# Designing a minibinder against an ImmA/IrrE family metallo-endopeptidase

The target is an ImmA/IrrE family metallo-endopeptidase from unclassified Quinella.

Target sequence: MSRNIEMLANKVLQAEKISKPPINAERIAEFHFALDIEWTNFKNNDAAAQLSVSDKKIYMNESRADKFRANCGLKNFTIAHEIGHWVLHRNLVGQHSPKIEREAEKFATYLLMPEQFVRDEFAKFNSDALSDYFPVDRKVSSLAETFCVSYTAMRIRLSQWELKLIYVDKDGKVYRSKEEFLEQSGQIRLF

Starting binder, the first baseline: MFFFDDDDDDDDARYEAEYNRFKKRFPDLFDDDDDDSYYSAYFYFFAYLFFGEDAFLSFYRRR

This is the structural model for those sequences.
Amino acid sequence: MSRNIEMLANKVLQAEKISKPPINAERIAEFHFALDIEWTNFKNNDAAAQLSVSDKKIYMNESRADKFRANCGLKNFTIAHEIGHWVLHRNLVGQHSPKIEREAEKFATYLLMPEQFVRDEFAKFNSDALSDYFPVDRKVSSLAETFCVSYTAMRIRLSQWELKLIYVDKDGKVYRSKEEFLEQSGQIRLF
Amino acid sequence: MFFFDDDDDDDDARYEAEYNRFKKRFPDLFDDDDDDSYYSAYFYFFAYLFFGEDAFLSFYRRR
Repeated sequence: MSRNIEMLANKVLQAEKISKPPINAERIAEFHFALDIEWTNFKNNDAAAQLSVSDKKIYMNESRADKFRANCGLKNFTIAHEIGHWVLHRNLVGQHSPKIEREAEKFATYLLMPEQFVRDEFAKFNSDALSDYFPVDRKVSSLAETFCVSYTAMRIRLSQWELKLIYVDKDGKVYRSKEEFLEQSGQIRLF
Repeated sequence: MFFFDDDDDDDDARYEAEYNRFKKRFPDLFDDDDDDSYYSAYFYFFAYLFFGEDAFLSFYRRR
């Protein structure tokens, strides 16, 4: 299931000849999928964005525009999440469930933080003569900046099953190896 | 391969546990008054999970 979602995200990146981070979800929506991004007032001010399949638009909530301007990673993830609904859920208009939202979140994660791009950028720390002086939290922060995503999003991505480049305990502390994690904590952060 | 011992189902179980904890902490987001409130609740959980509690609270407090 996740491998199918990952394959679909990778096909988008390959088609657009995107070979390195950061990935711009707004450009992908507009130029690859022909989805217009329109800022508008929402009836429900709590909603951040909404895909309209019939309009071929991603509506962004204008009352939240200051949050999106202050946080490019939030905007990027929000748009990528709606692209996920376009790719995966076009025939499920009006249906909402935790499973549907989880699938869109997985698509956004794979689109913005592709496995090979993450492995390649993480590997640069191993070849850097100064890499031993960087705590693992700073490596996570540096990758988050490179990918234009939040620290938390990158921490989650790096700890996921297919990567396991870091380990995170229940308190959010980051460990560079499974051995260090098990010796000092042994309790995996739930997400 | 060493990392295939931890699989996608383990990550999904961790996600679902966090969703249930979030729902317990902020039950008002899951009131069933209309379809838009379900859509909003999932965005709030997404913000909470991927951007942290402070970012989530900045959205939540402006309701």

All structures and binding effects here are computed rather than measured, and may be mistaken.

## D6E

Problem: What is the predicted effect of D6E on binding?

Solution: Negative. Binder D6 sits in a loop against target K164, whereas the mutant cannot be placed reliably. Glutamate keeps the charge and adds only a methylene, so the contacts leave the loss unexplained.

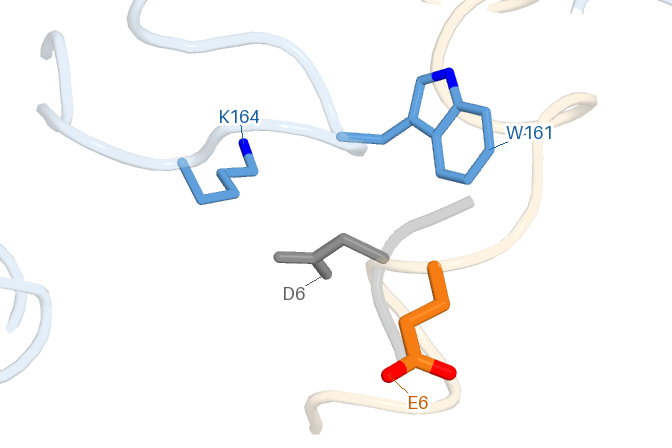
D6E overlaid on the baseline pose near target W161 and K164, with the old side chain gray, the new one orange and target residues blue. Each close-up shows one of several predicted models, with close polar atoms joined by dashes; only those that persist from model to model count as bonds in the text.

## F46I + F51T

Problem: Is predicted binding better after F46I + F51T?

Solution: No, it is worse, and the mutant's position is uncertain. In the binder's second helix, F46 meets target F77 and E105, while F51 covers target G73, L74, F77 and S150. Smaller, branched side chains probably underfill this largely hydrophobic surface, though either mutation could be responsible.

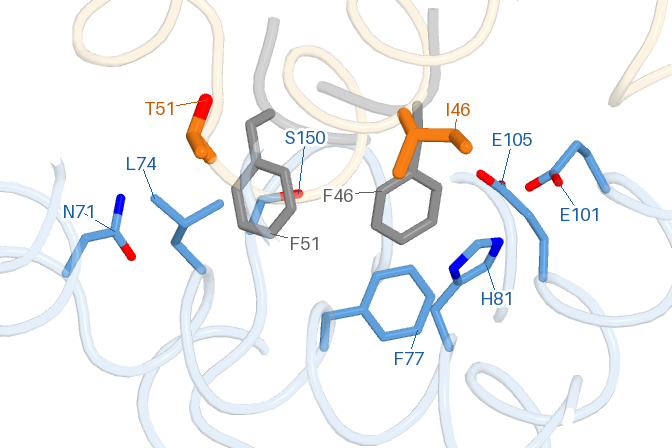
F46I + F51T near target L74, F77, E105 and S150.

## D6S + D11Y

Problem: How is D6S + D11Y expected to fare against the baseline?

Solution: Worse, with no dependable binding arrangement. Binder D6 adjoins target K164, and D11, in the first helix, lies against target Q160 and W161, hydrogen-bonding to the latter's backbone. Losing negative charge or adding tyrosine's bulk may disrupt this patch.

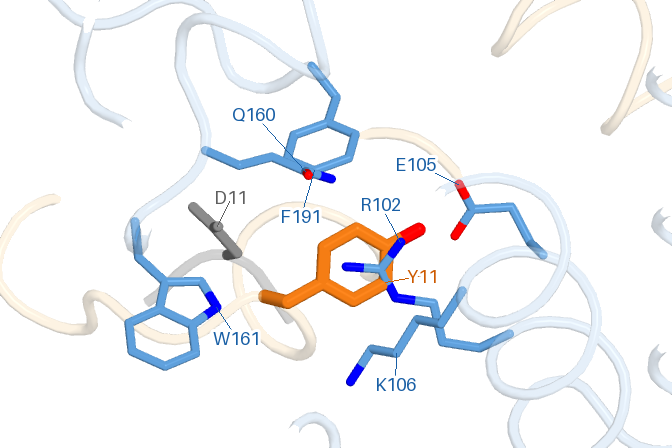
D11Y overlaid on the baseline pose near target R102, Q160 and W161.

## D35P

Problem: What does D35P do to predicted binding?

Solution: It helps. Neither residue makes lasting target contact from this site in the binder's second helix, so the gain has no direct explanation. Elsewhere, binder D6 gains a salt bridge to target K164, and binder Y39 leaves target A47. This mutant becomes the baseline.

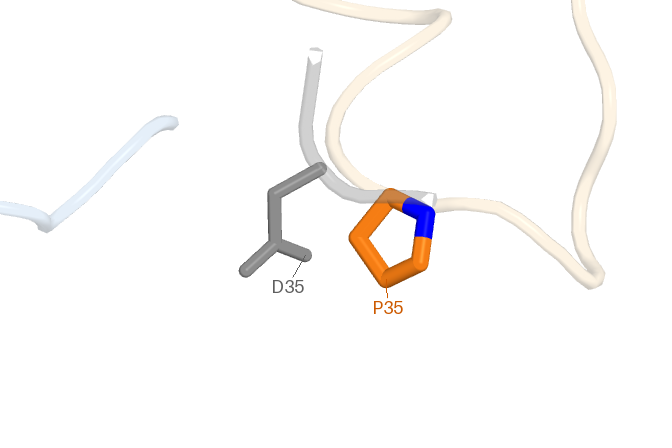
D35P with the old binder overlaid on the new pose and no target residue close enough to draw.

## D8F + F59I

Problem: Does D8F + F59I improve modelled binding?

Solution: No, it worsens it, and the model finds no convincing placement. Binder D8, in the first helix, hydrogen-bonds to target S2 and W161 and pairs with K106, which phenylalanine's side chain cannot do. Binder F59, in the third helix, rests on target R64, K67 and L74, where isoleucine offers less surface. Either loss could matter.

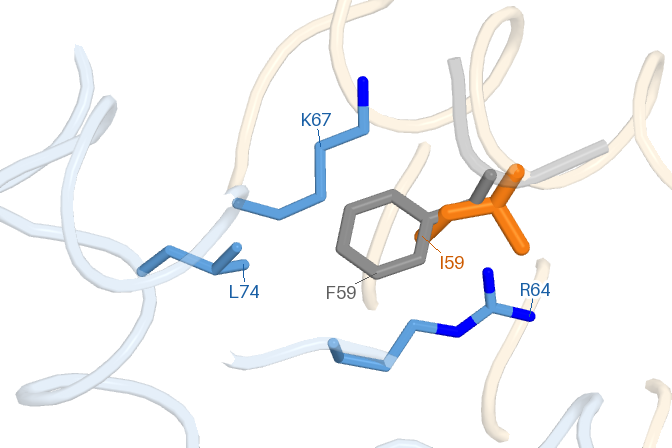
F59I near target R64, K67 and L74.

## D8E + Y42E

Problem: How does D8E + Y42E compare with the baseline in predicted binding?

Solution: About equally, so neither mutation is kept. Binder E8 retains the salt bridge to target K106 and adds a hydrogen bond to the backbone of target S2. In the second helix, binder E42 gives up tyrosine's contacts with target S97 and P98 and bonds to H96, but sits near the like-charged E101. Gains and costs may cancel.

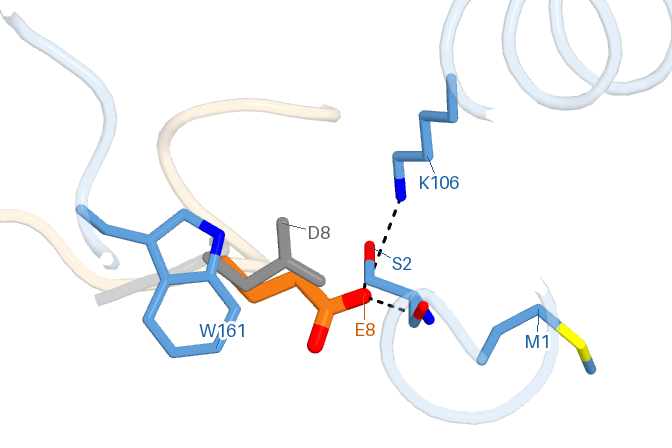
D8E near target S2, K106 and W161.

## D8E + Y39K

Problem: What is the computed effect of D8E + Y39K?

Solution: Positive. Binder E8 again engages target S2, K106 and W161. In the second helix, K39 trades tyrosine's hydrogen bond with the target A49 backbone for salt bridges to target E82 and E101 and a hydrogen bond to H85. A long, positive side chain plausibly suits this acidic site, although its contribution is not isolated. Both mutations enter the baseline.

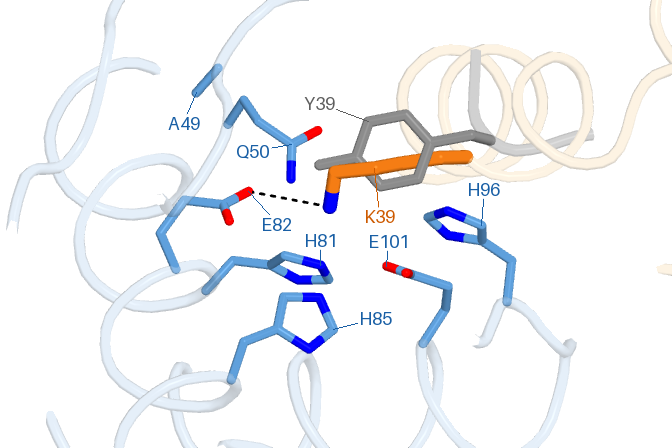
Y39K near target E82, H85, H96 and E101.

## D5S + F59W

Problem: Is binding predicted to be better after D5S + F59W?

Solution: No, it is essentially unchanged, and the baseline stands. Binder loop residue D5 only grazes target K178, and serine makes no regular contact. Binder W59 covers target R64, K67, F68 and L74 as phenylalanine does, but loses the backbone hydrogen bond to R64. A larger ring seems tolerated here.

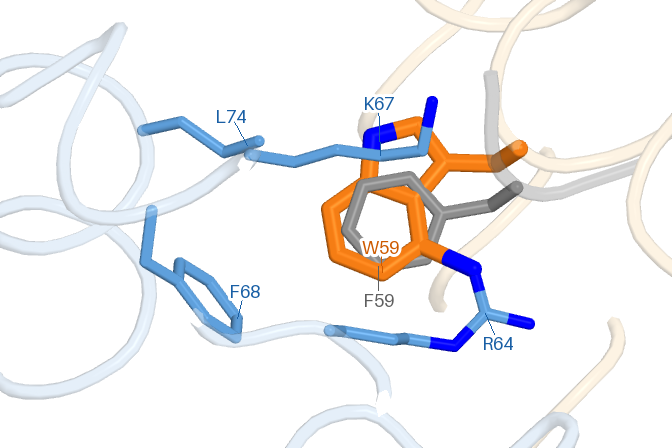
F59W near target R64, K67, F68 and L74.

## F3I + D11E

Problem: How should F3I + D11E fare, according to the prediction?

Solution: Much like the baseline, which stays. Binder loop position 3 moves from brushing target L182 to meeting K170. Binder E11 pairs with target R102 and hydrogen-bonds to Q160 and W161, while binder D6 shifts from target K164 to K178. Contacts are rearranged without evident benefit.

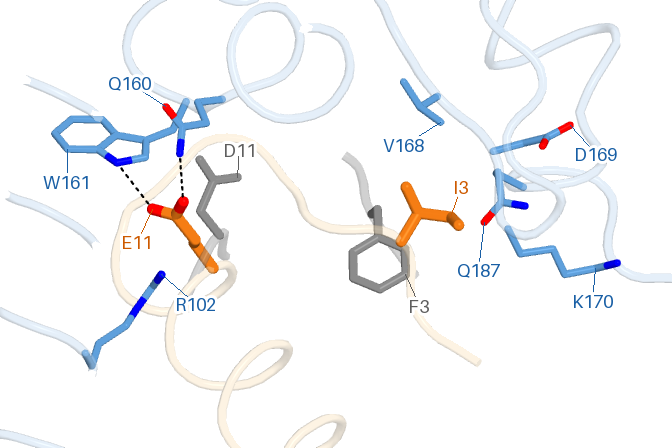
F3I + D11E near target R102, Q160, W161 and K170.

## D7F + S58Q

Problem: What is the predicted effect of D7F + S58Q?

Solution: Neutral. Binder loop position 7 only skims target W161 with either residue, and position 58, in the third helix, leans on target K67 either way. The larger side chains find no new partners, and neither is kept.

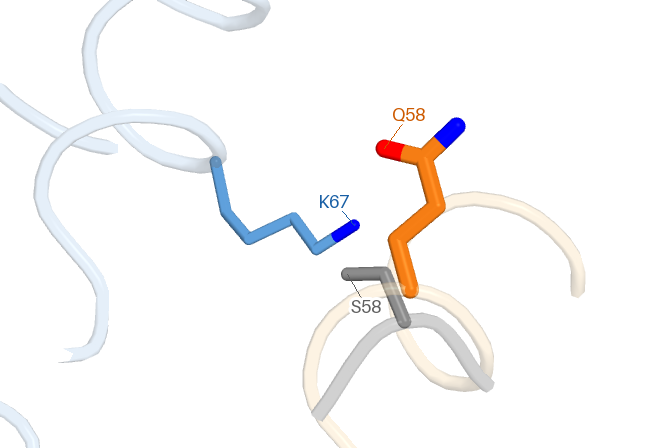
S58Q beside target K67.

## F50N

Problem: Is computed binding better with F50N?

Solution: No, it is worse. Binder F50, in the second helix, nestles against target E105, A153 and I156. Asparagine keeps the backbone hydrogen bonds to target S150 and A153 and adds a bond to E105, but loses the ring's packing. That nonpolar contact appears to be worth more than the new hydrogen bond.

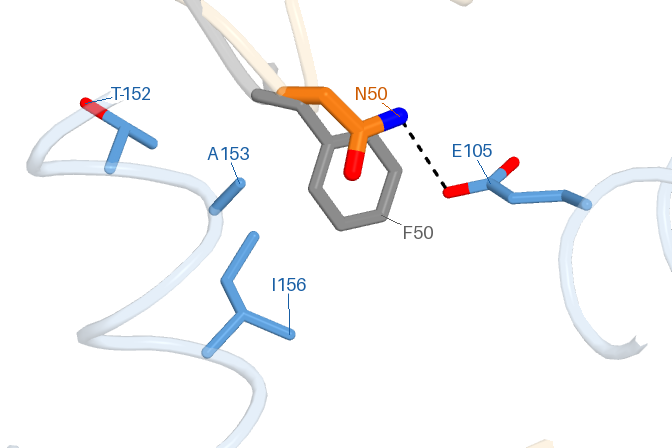
F50N near target E105, A153 and I156.

## D11S + K39Y

Problem: How is D11S + K39Y predicted to compare with the baseline?

Solution: It fares worse. Binder S11 bonds to target R102 but lets go of Q160 and W161. Binder Y39 bonds to target Q50 and H96, forfeiting lysine's links to E82, H85 and E101. This fits a preference for lysine at 39, though D11S may share the blame.

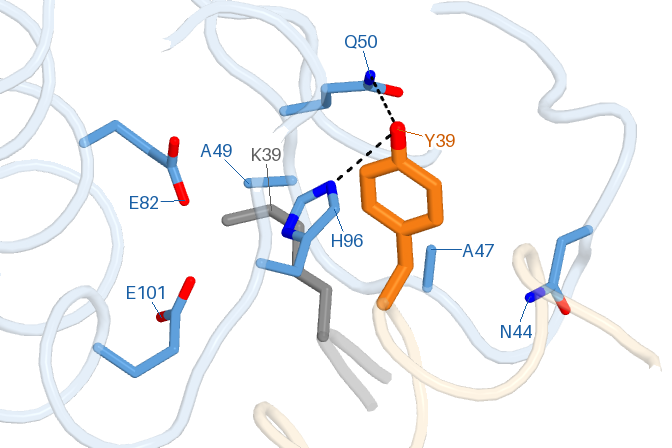
K39Y near target Q50, E82, H96 and E101.

## F3V + F43K

Problem: In brief, what is the modelled effect of F3V + F43K?

Solution: Strongly negative. Binder V3 loses only a faint contact with target L182. In the second helix, binder K43 abandons phenylalanine's packing with target A48, F68 and L74 to pair with E82, while binder K39 loses E82 and H85. The likely cost is a vacated hydrophobic patch plus lysines competing for the same partner.

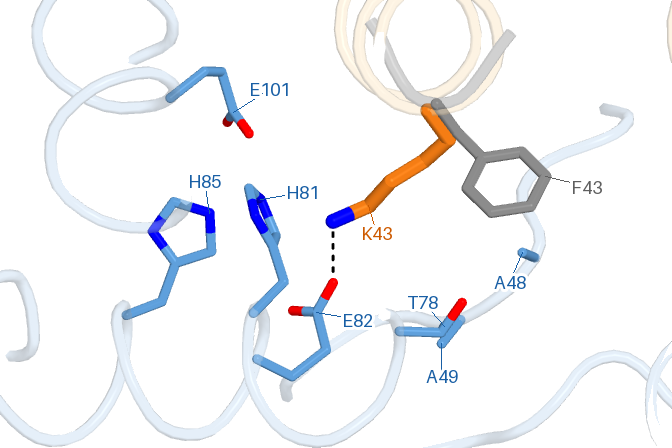
F43K near target A48, E82 and H85.

## D7S + R62G

Problem: Is binding expected to be better after D7S + R62G?

Solution: Better, yes. Binder S7 still just brushes target W161. In the third helix, binder R62 has no lasting target contact, and glycine lightly meets target R64 and K67. Removing positive charge near them may help, but these contacts explain little. Elsewhere, binder F4, D6 and F46 gain contacts with target L182, K178 and L74, respectively. Both mutations carry forward.

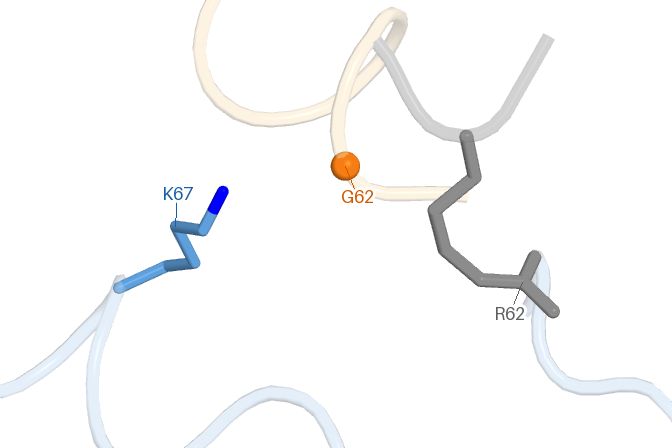
R62G near target K67, with the old binder overlaid on the new pose.

## P35I + L49E

Problem: How does P35I + L49E fare in the prediction?

Solution: About as well as the baseline, which is retained. Binder I35 sits more firmly against target H96 than proline does. Further along that helix, binder E49 replaces leucine's packing against target I156 with glancing contacts to T152 and I156. The changes may offset each other.

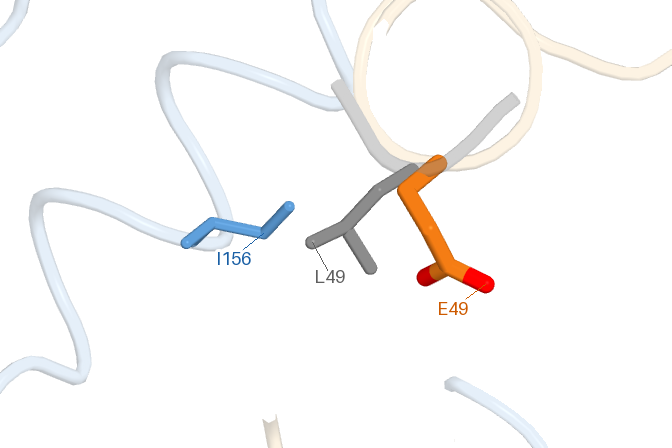
L49E beside target I156.

## F3I + Y42H

Problem: What effect is F3I + Y42H predicted to have?

Solution: Positive. Binder I3 now grazes target I188. Binder H42 stays against target E101 and adds a hydrogen bond to E105, so a compact polar ring may suit this acidic spot, though the mutations are not separated. Elsewhere, binder D11 pairs with target K164, and binder D36 bonds to target H96. Both mutations are kept.

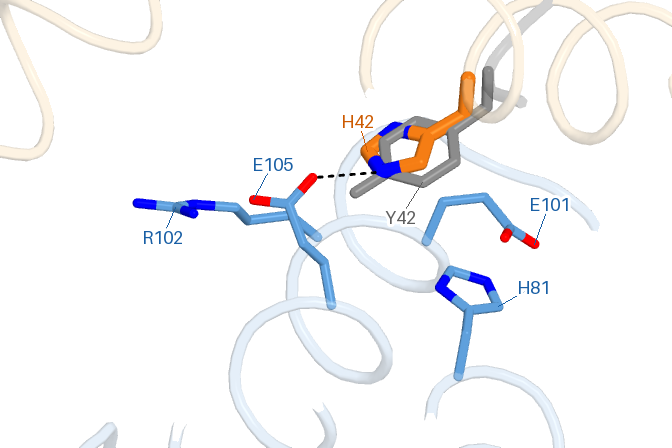
Y42H near target E101 and E105.

## What the predictions favor

The best design carries F3I + D7S + D8E + D35P + Y39K + Y42H + R62G. Its predicted binding is far better than the starting binder's, with a confidently modelled interface.

Final sequence: MFIFDDSEDDDDARYEAEYNRFKKRFPDLFDDDDPDSYKSAHFYFFAYLFFGEDAFLSFYRGR

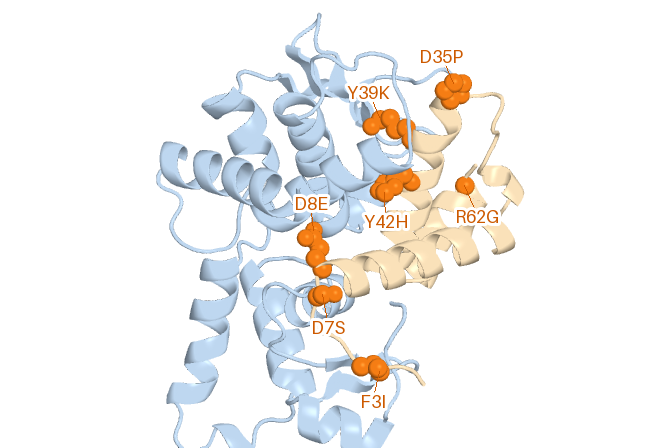
The final complex, with the target pale blue, the binder pale orange and side chains that differ from the start as orange spheres.

The predictions favor aromatic side chains at binder positions 43, 46, 50, 51 and 59, covering target F68, L74, F77, A153 and I156. The evidence is clearest for F50, the only one mutated alone. Beside these rings, they favor lysine at binder 39, facing target E82 and E101, and histidine at 42, reaching target E105.

Near the binder's N-terminus, acidic residues at 6, 8, 11 and 12 complement target K178, K106, K164 and R102. Aspartate is preferred at 6, while glutamate appears acceptable at 8 and 11.

The predictions argue against shrinking the aromatic anchors or making them polar, replacing the acids at 6, 8 and 11 with neutral residues, and placing a lysine at 43 to compete with binder K39.